Mutations in a Minibinder Directed at the Ribonuclease P Protein Component

The target was the ribonuclease P protein component from a member of the Bacteroidota, and the binder was a minibinder of 69 residues.

Target sequence: MRTNFRKYERLCSKKYIENLFKKGESFVVYPLRIYLTTAHPVAYTGVQVVFAVPQRNFRKATQRNLLRRRLRESYRNNKQIISNLLYSTHFTIHIGFLYIAKEIENYSSIEEAMIKSLQLIAEKYKNSPIEEK

Starting binder, the first parent: NEDIFEIIFEIMLQMLGKEMDAEDEDKYNDLLKKAVKDGDKDSFVKLAKEHFNVDEETAEEYFDILINQ

Structure prediction before any mutation:
Amino acid sequence: MRTNFRKYERLCSKKYIENLFKKGESFVVYPLRIYLTTAHPVAYTGVQVVFAVPQRNFRKATQRNLLRRRLRESYRNNKQIISNLLYSTHFTIHIGFLYIAKEIENYSSIEEAMIKSLQLIAEKYKNSPIEEK
Amino acid sequence: NEDIFEIIFEIMLQMLGKEMDAEDEDKYNDLLKKAVKDGDKDSFVKLAKEHFNVDEETAEEYFDILINQ
Repeated sequence: MRTNFRKYERLCSKKYIENLFKKGESFVVYPLRIYLTTAHPVAYTGVQVVFAVPQRNFRKATQRNLLRRRLRESYRNNKQIISNLLYSTHFTIHIGFLYIAKEIENYSSIEEAMIKSLQLIAEKYKNSPIEEK
Repeated sequence: NEDIFEIIFEIMLQMLGKEMDAEDEDKYNDLLKKAVKDGDKDSFVKLAKEHFNVDEETAEEYFDILINQ
């Protein structure tokens, strides 16, 4: 049985990009750089994600697709770490995962970084639940 | 900066809803980057509409974000 990566979890919103420039944050957990922002929900609450692999470091799309697959799989298998955010009804969290290493890392290295990134995200928002007020 | 371009490019790939051929992905990444570098909004918007299923308003907004960084 597989953990699903649903269509509505894919980041498609132009509002993410606007919010990134206005109030977004970023941090590094090598080989990833993580961009975070929040927005008022329009059509969806919870978490939306995008996985980016820069062409400047990987000129072949086959290399980028391999890394995208590893990023998506590592997120899908570990997104329960941010389960409190996945079901938020008060705002949407937008997460961009950018692959910053210049070599193709193995799955376990990528998954370790994904887990740590998700733990940091969960910690960042643990004390901001609107429902406690 | 180039991180933001790559994020926008990935968002457009997600909006397409199907896998793009590897050669096309490389070609359109290069062409979109060139359009931004040249300040060529019309070319950027045309590429986004024709190859990424992105509507004109959204494509224009993405271009404006990219040119203003």

Every structure and binding effect described here was computed by a model, not measured, and should not be read as an experimental finding.

Given D26N/D30P, the first mutant was expected to fall far short of the parent in binding the target. Both residues sit in the binder's helix 2. In the parent, Asp26 formed a salt bridge with the target's Arg64 and hydrogen bonds to Gln55 and the backbone of Ala61, while Asp30 paired with Arg59 and hydrogen-bonded to Gln55. The model could not place the mutant reliably, so its new contacts are unknown. Both mutations removed a negative charge facing an arginine, which may be why. The parent was kept.

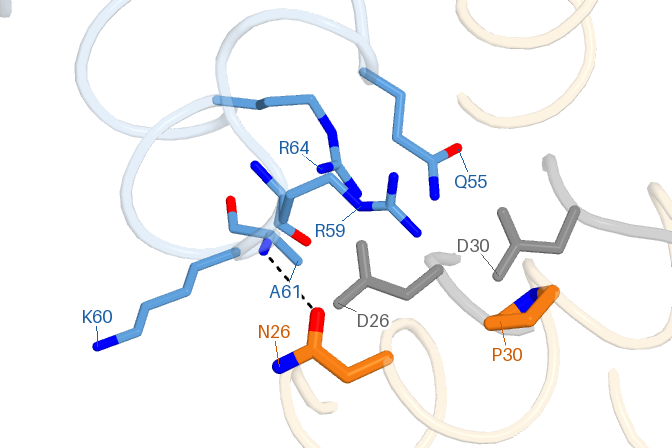
Close-up of D26N/D30P, with the old side chains in gray, the new ones in orange, and the target's Gln55, Arg59, Lys60, Ala61 and Arg64 in blue. Each close-up shows one of several predicted models, with close polar atoms joined by dashes; the text counts only contacts that most of the models share.

Given D26Y/N29H, also in helix 2, the model expected binding that was diminished relative to the same parent. Tyr26 packed against the target's Gln55 and hydrogen-bonded to Arg59, but the salt bridge to Arg64 was gone. His29 kept Asn29's packing on Gln55 and added a hydrogen bond to it. In helix 1, Glu6 and Gln14 lost hydrogen bonds to the target's backbone. A neutral tyrosine probably could not replace the charge of Asp26. The parent stayed in place.

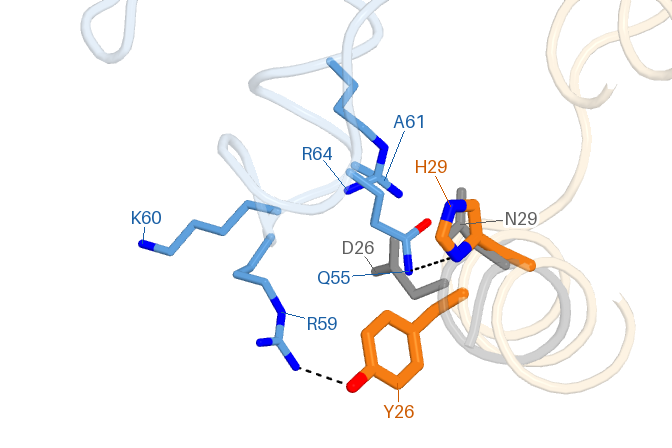
Close-up of D26Y/N29H with the target's Gln55, Arg59, Lys60, Ala61 and Arg64.

The bottom line on D3E/I8M, in helix 1, was much poorer predicted binding than the parent's. Asp3 had bridged to the target's Arg56, hydrogen-bonded to Tyr35 and packed on Leu98; Glu3 merely came near Tyr35 and Leu98. Met8 still packed on Ile17, as Ile8 had. Since glutamate carries the same charge as aspartate, the extra length at position 3 may have been the difficulty, though the two mutations were not separated. The parent was unchanged.

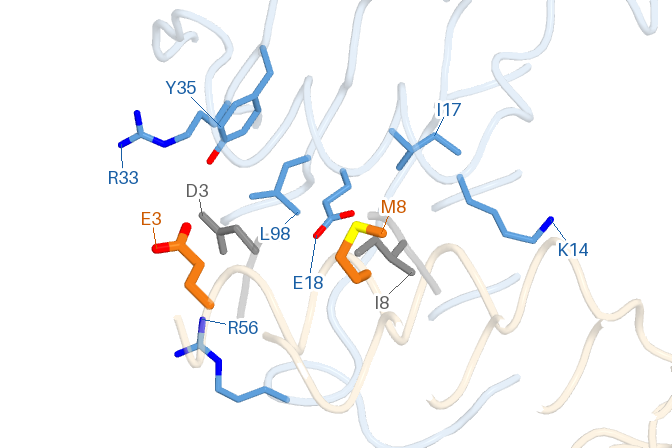
Close-up of D3E/I8M with the target's Lys14, Ile17, Glu18, Arg33, Tyr35, Arg56 and Leu98.

What I4M/Q14K did, basically, was reduce predicted binding relative to the parent. Both positions are in helix 1. Met4 held on to the target's Phe21 but lost Leu20. Gln14 had packed on Val50 and hydrogen-bonded to the backbone of Leu11; Lys14 of the binder packed on Tyr8 instead. The loss of a polar partner at position 14 may have contributed. The mutant was not carried forward.

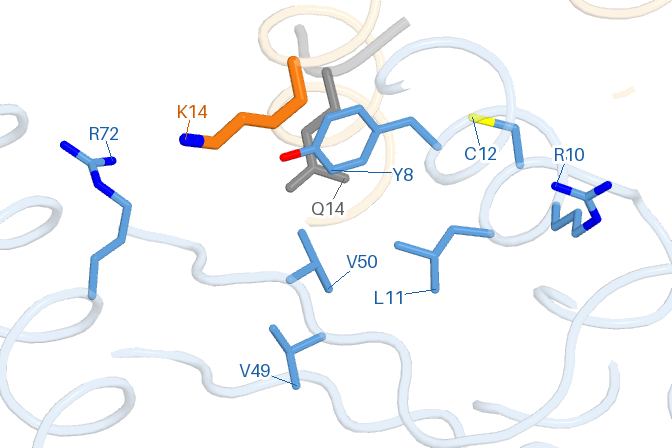
Close-up of Q14K with the target's Tyr8, Arg10, Leu11, Cys12, Val49, Val50 and Arg72.

For the K33R/I65L mutant, the predicted strength of binding held at about the parent's level. Lys33, in helix 2, had hydrogen-bonded to the target's Gln55, whereas Arg33 only came close to it. Leu65, in helix 4, kept the packing on Ile17 but exchanged Phe21 for Glu18. Elsewhere, the binder's Glu57 gained a salt bridge with Arg10, while Gln14 lost its hydrogen bond to Leu11. These gains and losses may have offset one another. The parent was retained.

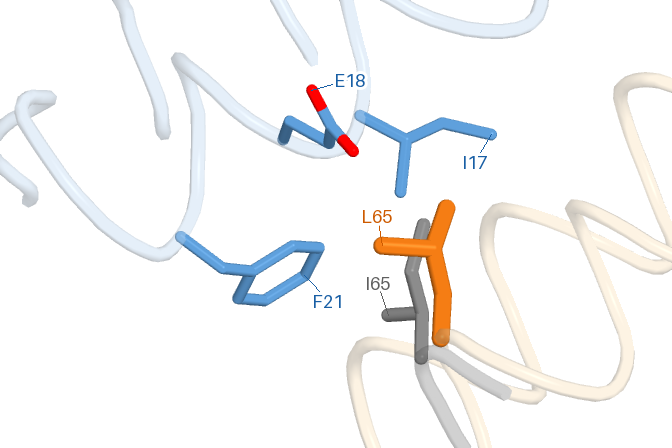
Close-up of I65L with the target's Ile17, Glu18 and Phe21.

Given D30Y/I65Y, the mutant was expected to fall short of the parent in binding the target. Tyr30 made no lasting contact, so the salt bridge to the target's Arg59 and the hydrogen bond to Gln55 both disappeared. Tyr65 packed on Ile17 and Phe21, as Ile65 had, and also on Glu18. The lost charge at position 30 is a plausible cause, because the packing at position 65 survived. The parent stood.

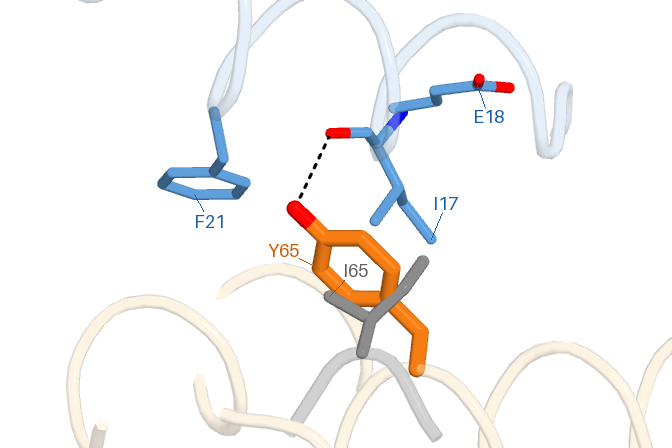
Close-up of I65Y with the target's Ile17, Glu18 and Phe21.

Given A22P/Y62W, the model expected binding that was improved over the parent's. Ala22, in helix 2, had only approached the target's Ala61 and Thr62; Pro22 packed on Thr62. In helix 4, Trp62 kept the packing of Tyr62 on Lys14 and Ile17. Glu10 of the binder also gained a hydrogen bond to the backbone of Val53. Tryptophan's larger aromatic surface may have helped, but the share of each mutation is unknown. Both were carried forward in the new parent.

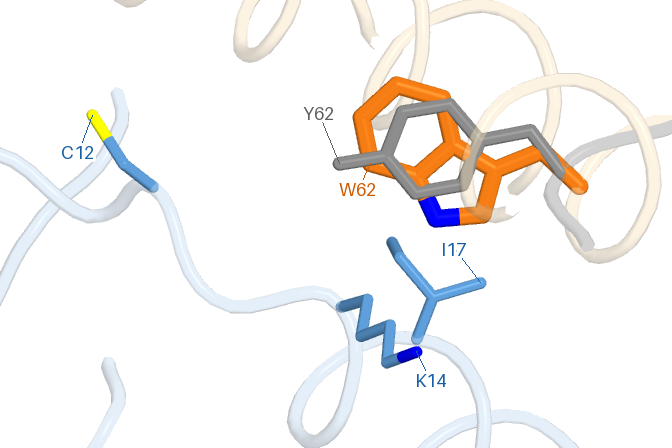
Close-up of Y62W with the target's Cys12, Lys14 and Ile17.

The bottom line on E2S/E19Q was poorer predicted binding than the new parent's. Glu2, in helix 1, had packed on the target's Arg56 and formed a salt bridge with it; Ser2 only came near. Position 19, in a loop, had no steady contact before or after. Glu10 also lost its hydrogen bond to Val53. The missing negative charge opposite Arg56 is the likeliest explanation. The mutant was set aside.

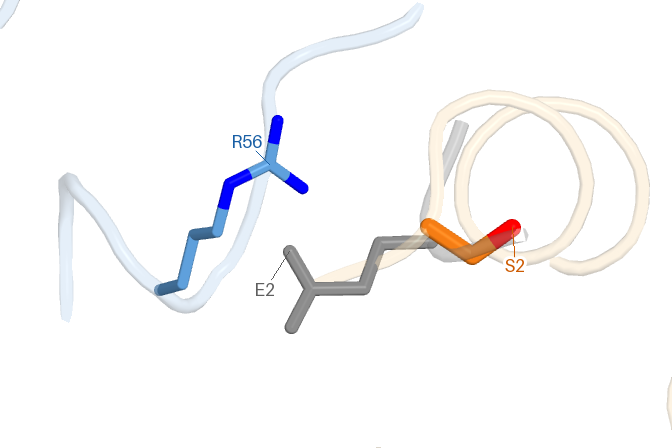
Close-up of E2S with the target's Arg56.

What I11V/E25V did, basically, was reduce predicted binding by a wide margin relative to the parent. Ile11, in helix 1, had packed on the target's Leu11, Cys12, Ile17 and Val50, and the smaller Val11 reached only Leu11 and Val50. Glu25, in helix 2, had paired with Arg64 and Arg68, and Val25 touched nothing steadily. Asp30 also lost its bridge to Arg59. The loss of charge at position 25 may have weighed heavily, but the pair was tested together. The parent remained.

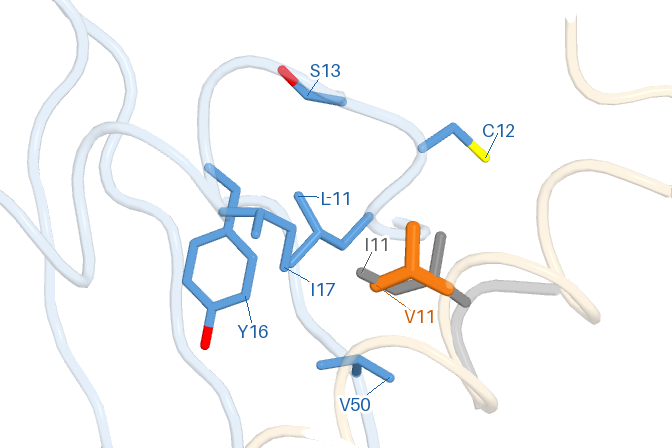
Close-up of I11V with the target's Leu11, Cys12, Ser13, Tyr16, Ile17 and Val50.

For the I4Y/W62Q mutant, the predicted strength of binding shrank greatly from the parent's. Ile4 had packed on the target's Phe21, and Trp62 on Lys14 and Ile17. No dependable placement of the mutant emerged, so neither replacement can be assigned contacts. Glutamine offers no aromatic surface, which may have mattered at position 62. The parent was kept.

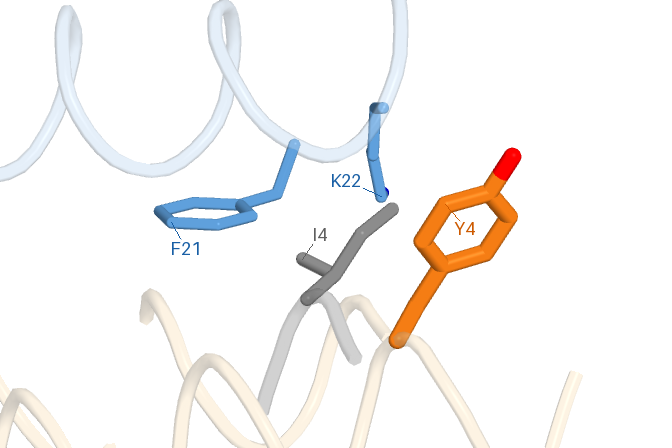
Close-up of I4Y with the target's Phe21 and Lys22.

Given L13A/P22K/E25M/I65L, the mutant was expected to fall far short of the parent in binding the target. The parent's Leu13 lay near the target's Arg68, Pro22 packed on Thr62, Glu25 bridged to Arg64 and Arg68, and Ile65 packed on Ile17, Glu18 and Phe21. The model gave no trustworthy position for the mutant. Replacing Glu25 with an uncharged methionine may have been costly, but four mutations came at once. None was carried forward.

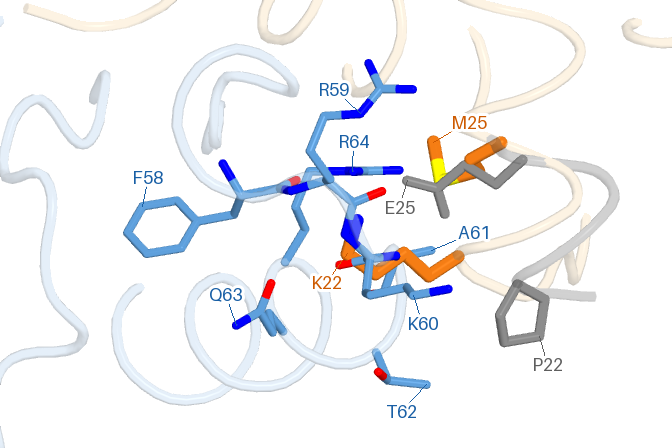
Close-up of P22K/E25M, with the variant laid onto the earlier design's pose, and the target's Phe58, Arg59, Lys60, Ala61, Thr62, Gln63 and Arg64.

Given E25N/D26P/E57L/E61I, the model expected binding that was greatly diminished relative to the parent's. Asn25 and Leu57 made no steady contacts, Pro26 packed on the target's Arg59, and Ile61 packed on Lys14. The salt bridges from positions 25 and 26 to arginines, and from 57 and 61 to Lys14, were all lost. The whole binder shifted, and Glu2 exchanged Arg56 for Arg33. Removing four negative charges from a binder facing a basic surface probably explains much of this. The parent was unchanged.

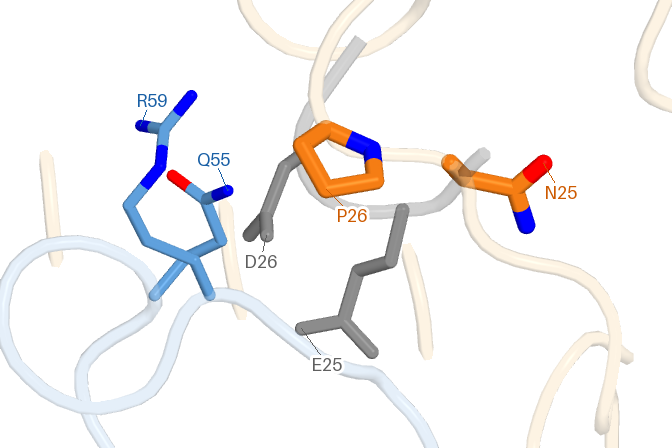
Close-up of E25N/D26P, with the old binder laid onto the new pose, and the target's Gln55 and Arg59.

The bottom line on D26I/W62K was much poorer predicted binding than the parent's. Asp26 had bridged to the target's Arg64 and hydrogen-bonded to the backbone of Ala61, while Trp62 had packed on Lys14 and Ile17. The model was unsure where the mutant would sit. One mutation removed a negative charge near an arginine and the other put a positive charge near a lysine, so repulsion may have played a part. The parent stayed.

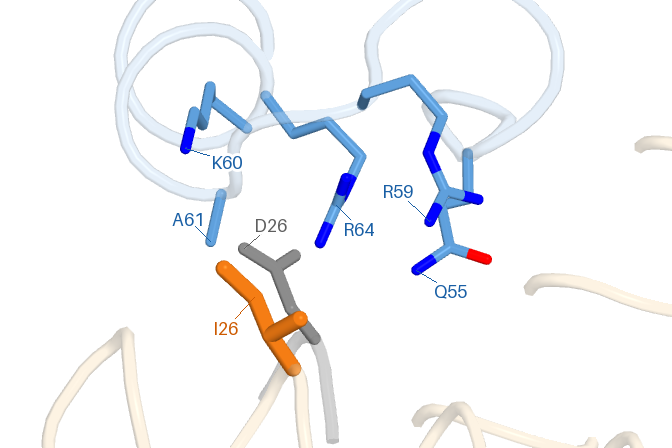
Close-up of D26I, with the variant laid onto the earlier design's pose, and the target's Gln55, Arg59, Lys60, Ala61 and Arg64.

What E6D/E10Y did, basically, was leave predicted binding about where the parent had it. Both positions are in helix 1. Asp6 still packed on the target's Pro54 and added a salt bridge with Arg56. Tyr10 lost Glu10's salt bridge to Arg68, but packed on that residue, kept the hydrogen bond to the backbone of Val53 and gained one to Arg64. The new polar contacts may have made up for the lost bridge. The parent was retained.

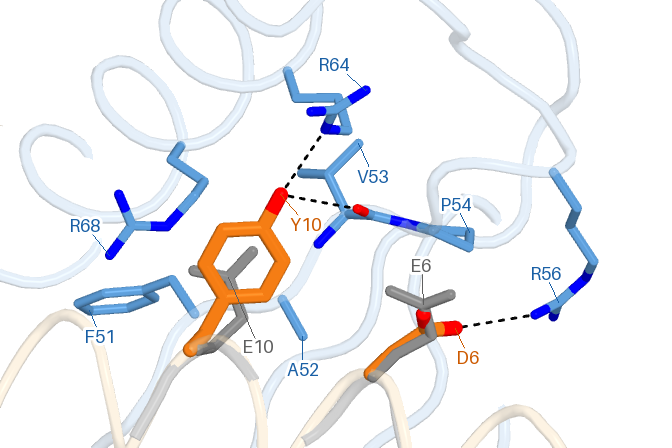
Close-up of E6D/E10Y with the target's Phe51, Ala52, Val53, Pro54, Arg56, Arg64 and Arg68.

For the I4N/Q14H mutant, the predicted strength of binding shrank greatly from the parent's. Asn4 still packed on the target's Phe21. Gln14 had packed on Arg10 and Val50 and hydrogen-bonded to the backbone of Leu11, but His14 held no steady contact. The binder shifted, and Glu2 lost its bridge to Arg56. A polar asparagine against a phenylalanine may also have been unfavorable. The parent stood.

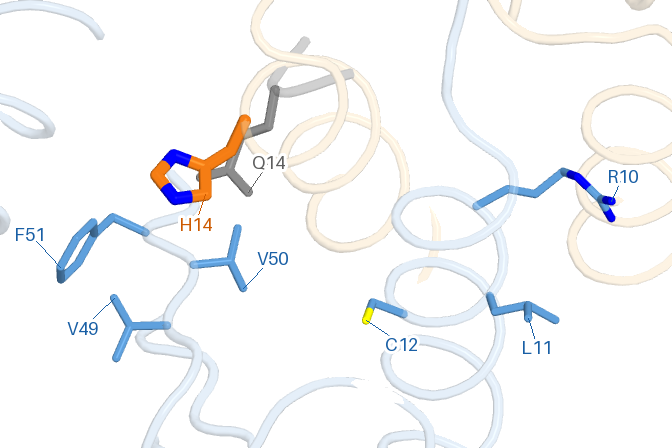
Close-up of Q14H with the target's Arg10, Leu11, Cys12, Val49, Val50 and Phe51.

Given Q14R/N29Q, the mutant was expected to surpass the parent in binding the target. Arg14 gave up Gln14's contacts with the target's Arg10, Leu11 and Val50 for a hydrogen bond to the backbone of Val49. Gln29 kept the packing on Gln55 and added a hydrogen bond to Arg64. Longer side chains may have reached new polar partners, although Glu10 lost its hydrogen bond to Val53. Both mutations joined A22P/Y62W in the new parent.

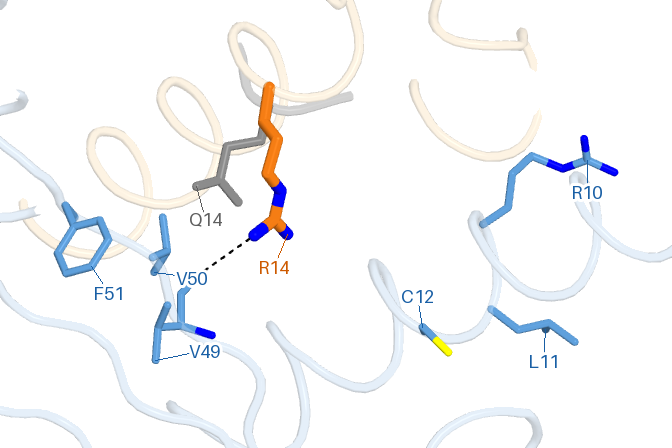
Close-up of Q14R with the target's Arg10, Leu11, Cys12, Val49, Val50 and Phe51.

Given I4M/E6T/I7M/D55P, the model expected binding that was improved over the parent's. Met4 packed on the target's Ile17 as well as Phe21. Met7 kept Phe21 and Val50 and added Ala52 and Gly96. Thr6 lost Glu6's hydrogen bond to the backbone of Gln55 but packed on Ala52 and Pro54. Pro55, in a loop, gained packing on Phe5. Broader nonpolar contact is a reasonable explanation, with no single mutation isolated. All four were carried forward.

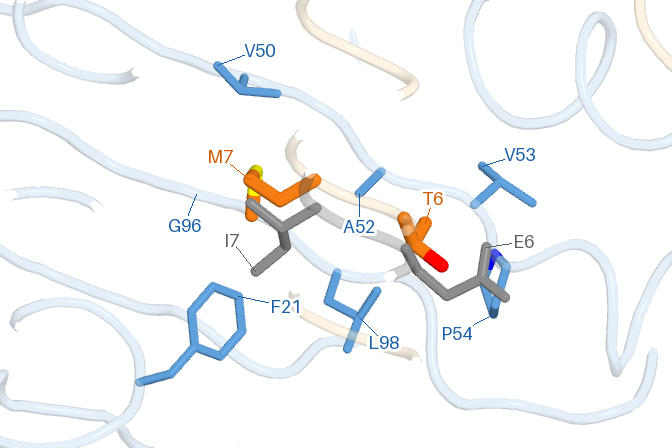
Close-up of E6T/I7M with the target's Phe21, Val50, Ala52, Val53, Pro54, Gly96 and Leu98.

The bottom line on E10R/K18Y was much poorer predicted binding than this latest parent's. Glu10 had bridged to the target's Arg68, hydrogen-bonded to the backbone of Val53 and packed on Phe51 and Ala52. Lys18, in a loop, had no steady contact. The mutant's placement was too uncertain to interpret. An arginine at position 10 would bring like charge toward Arg68, a probable cause. The parent was kept.

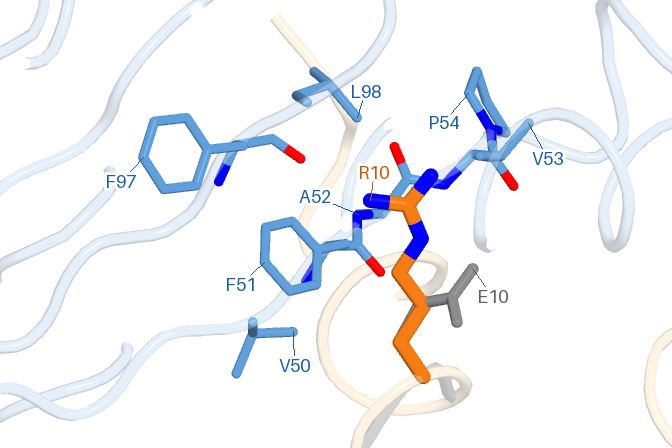
Close-up of E10R, with the variant laid onto the earlier design's pose, and the target's Val50, Phe51, Ala52, Val53, Pro54, Phe97 and Leu98.

What E10Q/W62F did, basically, was reduce predicted binding by a wide margin relative to the parent. Gln10 packed on the target's Val50 and Arg68 and hydrogen-bonded to Arg68, but the salt bridge was lost, as was the hydrogen bond to Val53. Trp62 had packed on Cys12 and hydrogen-bonded to its backbone; Phe62 made no steady contact. Phenylalanine's side chain cannot hydrogen-bond as tryptophan's can, which may have contributed. The parent was unchanged.

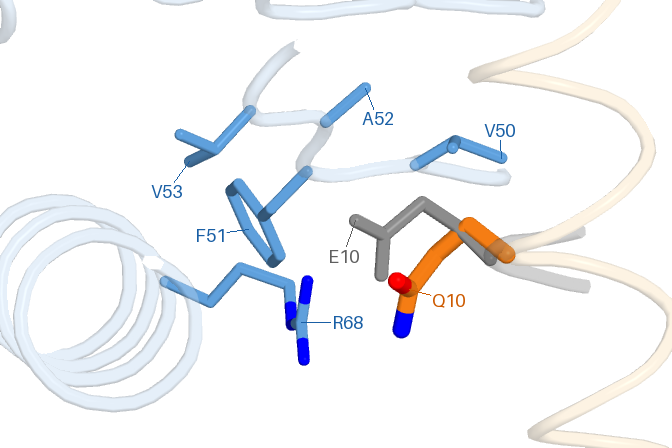
Close-up of E10Q with the target's Val50, Phe51, Ala52, Val53 and Arg68.

The best design overall was therefore the I4M/E6T/I7M/D55P mutant, which also carried A22P/Y62W and Q14R/N29Q. Its predicted binding was far better than the starting binder's, and the model was confident of its interface.

Final binder: NEDMFTMIFEIMLRMLGKEMDPEDEDKYQDLLKKAVKDGDKDSFVKLAKEHFNVPEETAEEWFDILINQ

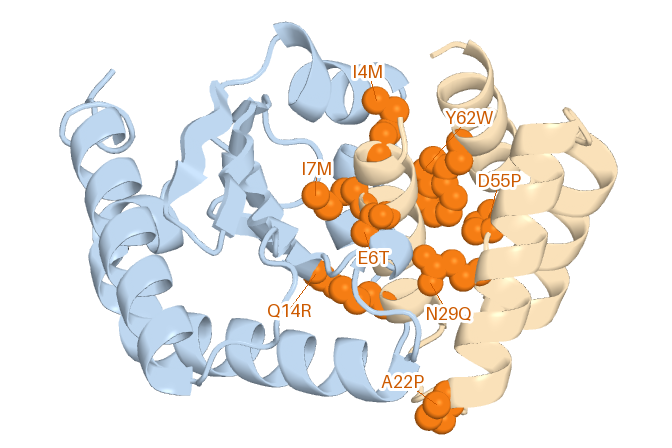
The whole final complex, with the target in pale blue, the binder in pale orange, and the side chains that differ from the start as orange spheres.

The predictions favor a binder that meets this target's basic patch with acidic side chains. Glu2 and Asp3 face the target's Arg56, Glu10 faces Arg68, Glu25 faces Arg64 and Arg68, Asp26 faces Arg64, and Asp30 faces Arg59. No replacement tried at positions 2, 3, 25, 26 or 30 held its ground, though each was tested alongside other mutations. Position 10 was more tolerant: tyrosine was about neutral in its pair, while arginine and glutamine appeared in much weaker mutants. Even a change from aspartate to glutamate at position 3 came with a large predicted loss.

Between these charges, the predictions favor nonpolar side chains. Met4 and Met7 suit the surface around Phe21, Ile17 and Val50, although methionine at position 4 also appeared in a weaker mutant with Q14K. Position 62 favors tryptophan, and glutamine, lysine and phenylalanine there all came with large losses. Position 65 accepted leucine in one neutral pair. At position 14, arginine was part of an improvement, whereas lysine and histidine were not. The main things to avoid are losing acidic residues opposite the arginines, placing positive charge beside them, and giving up the tryptophan at position 62. Because most mutations were tested in groups, the weight of any single position remains uncertain.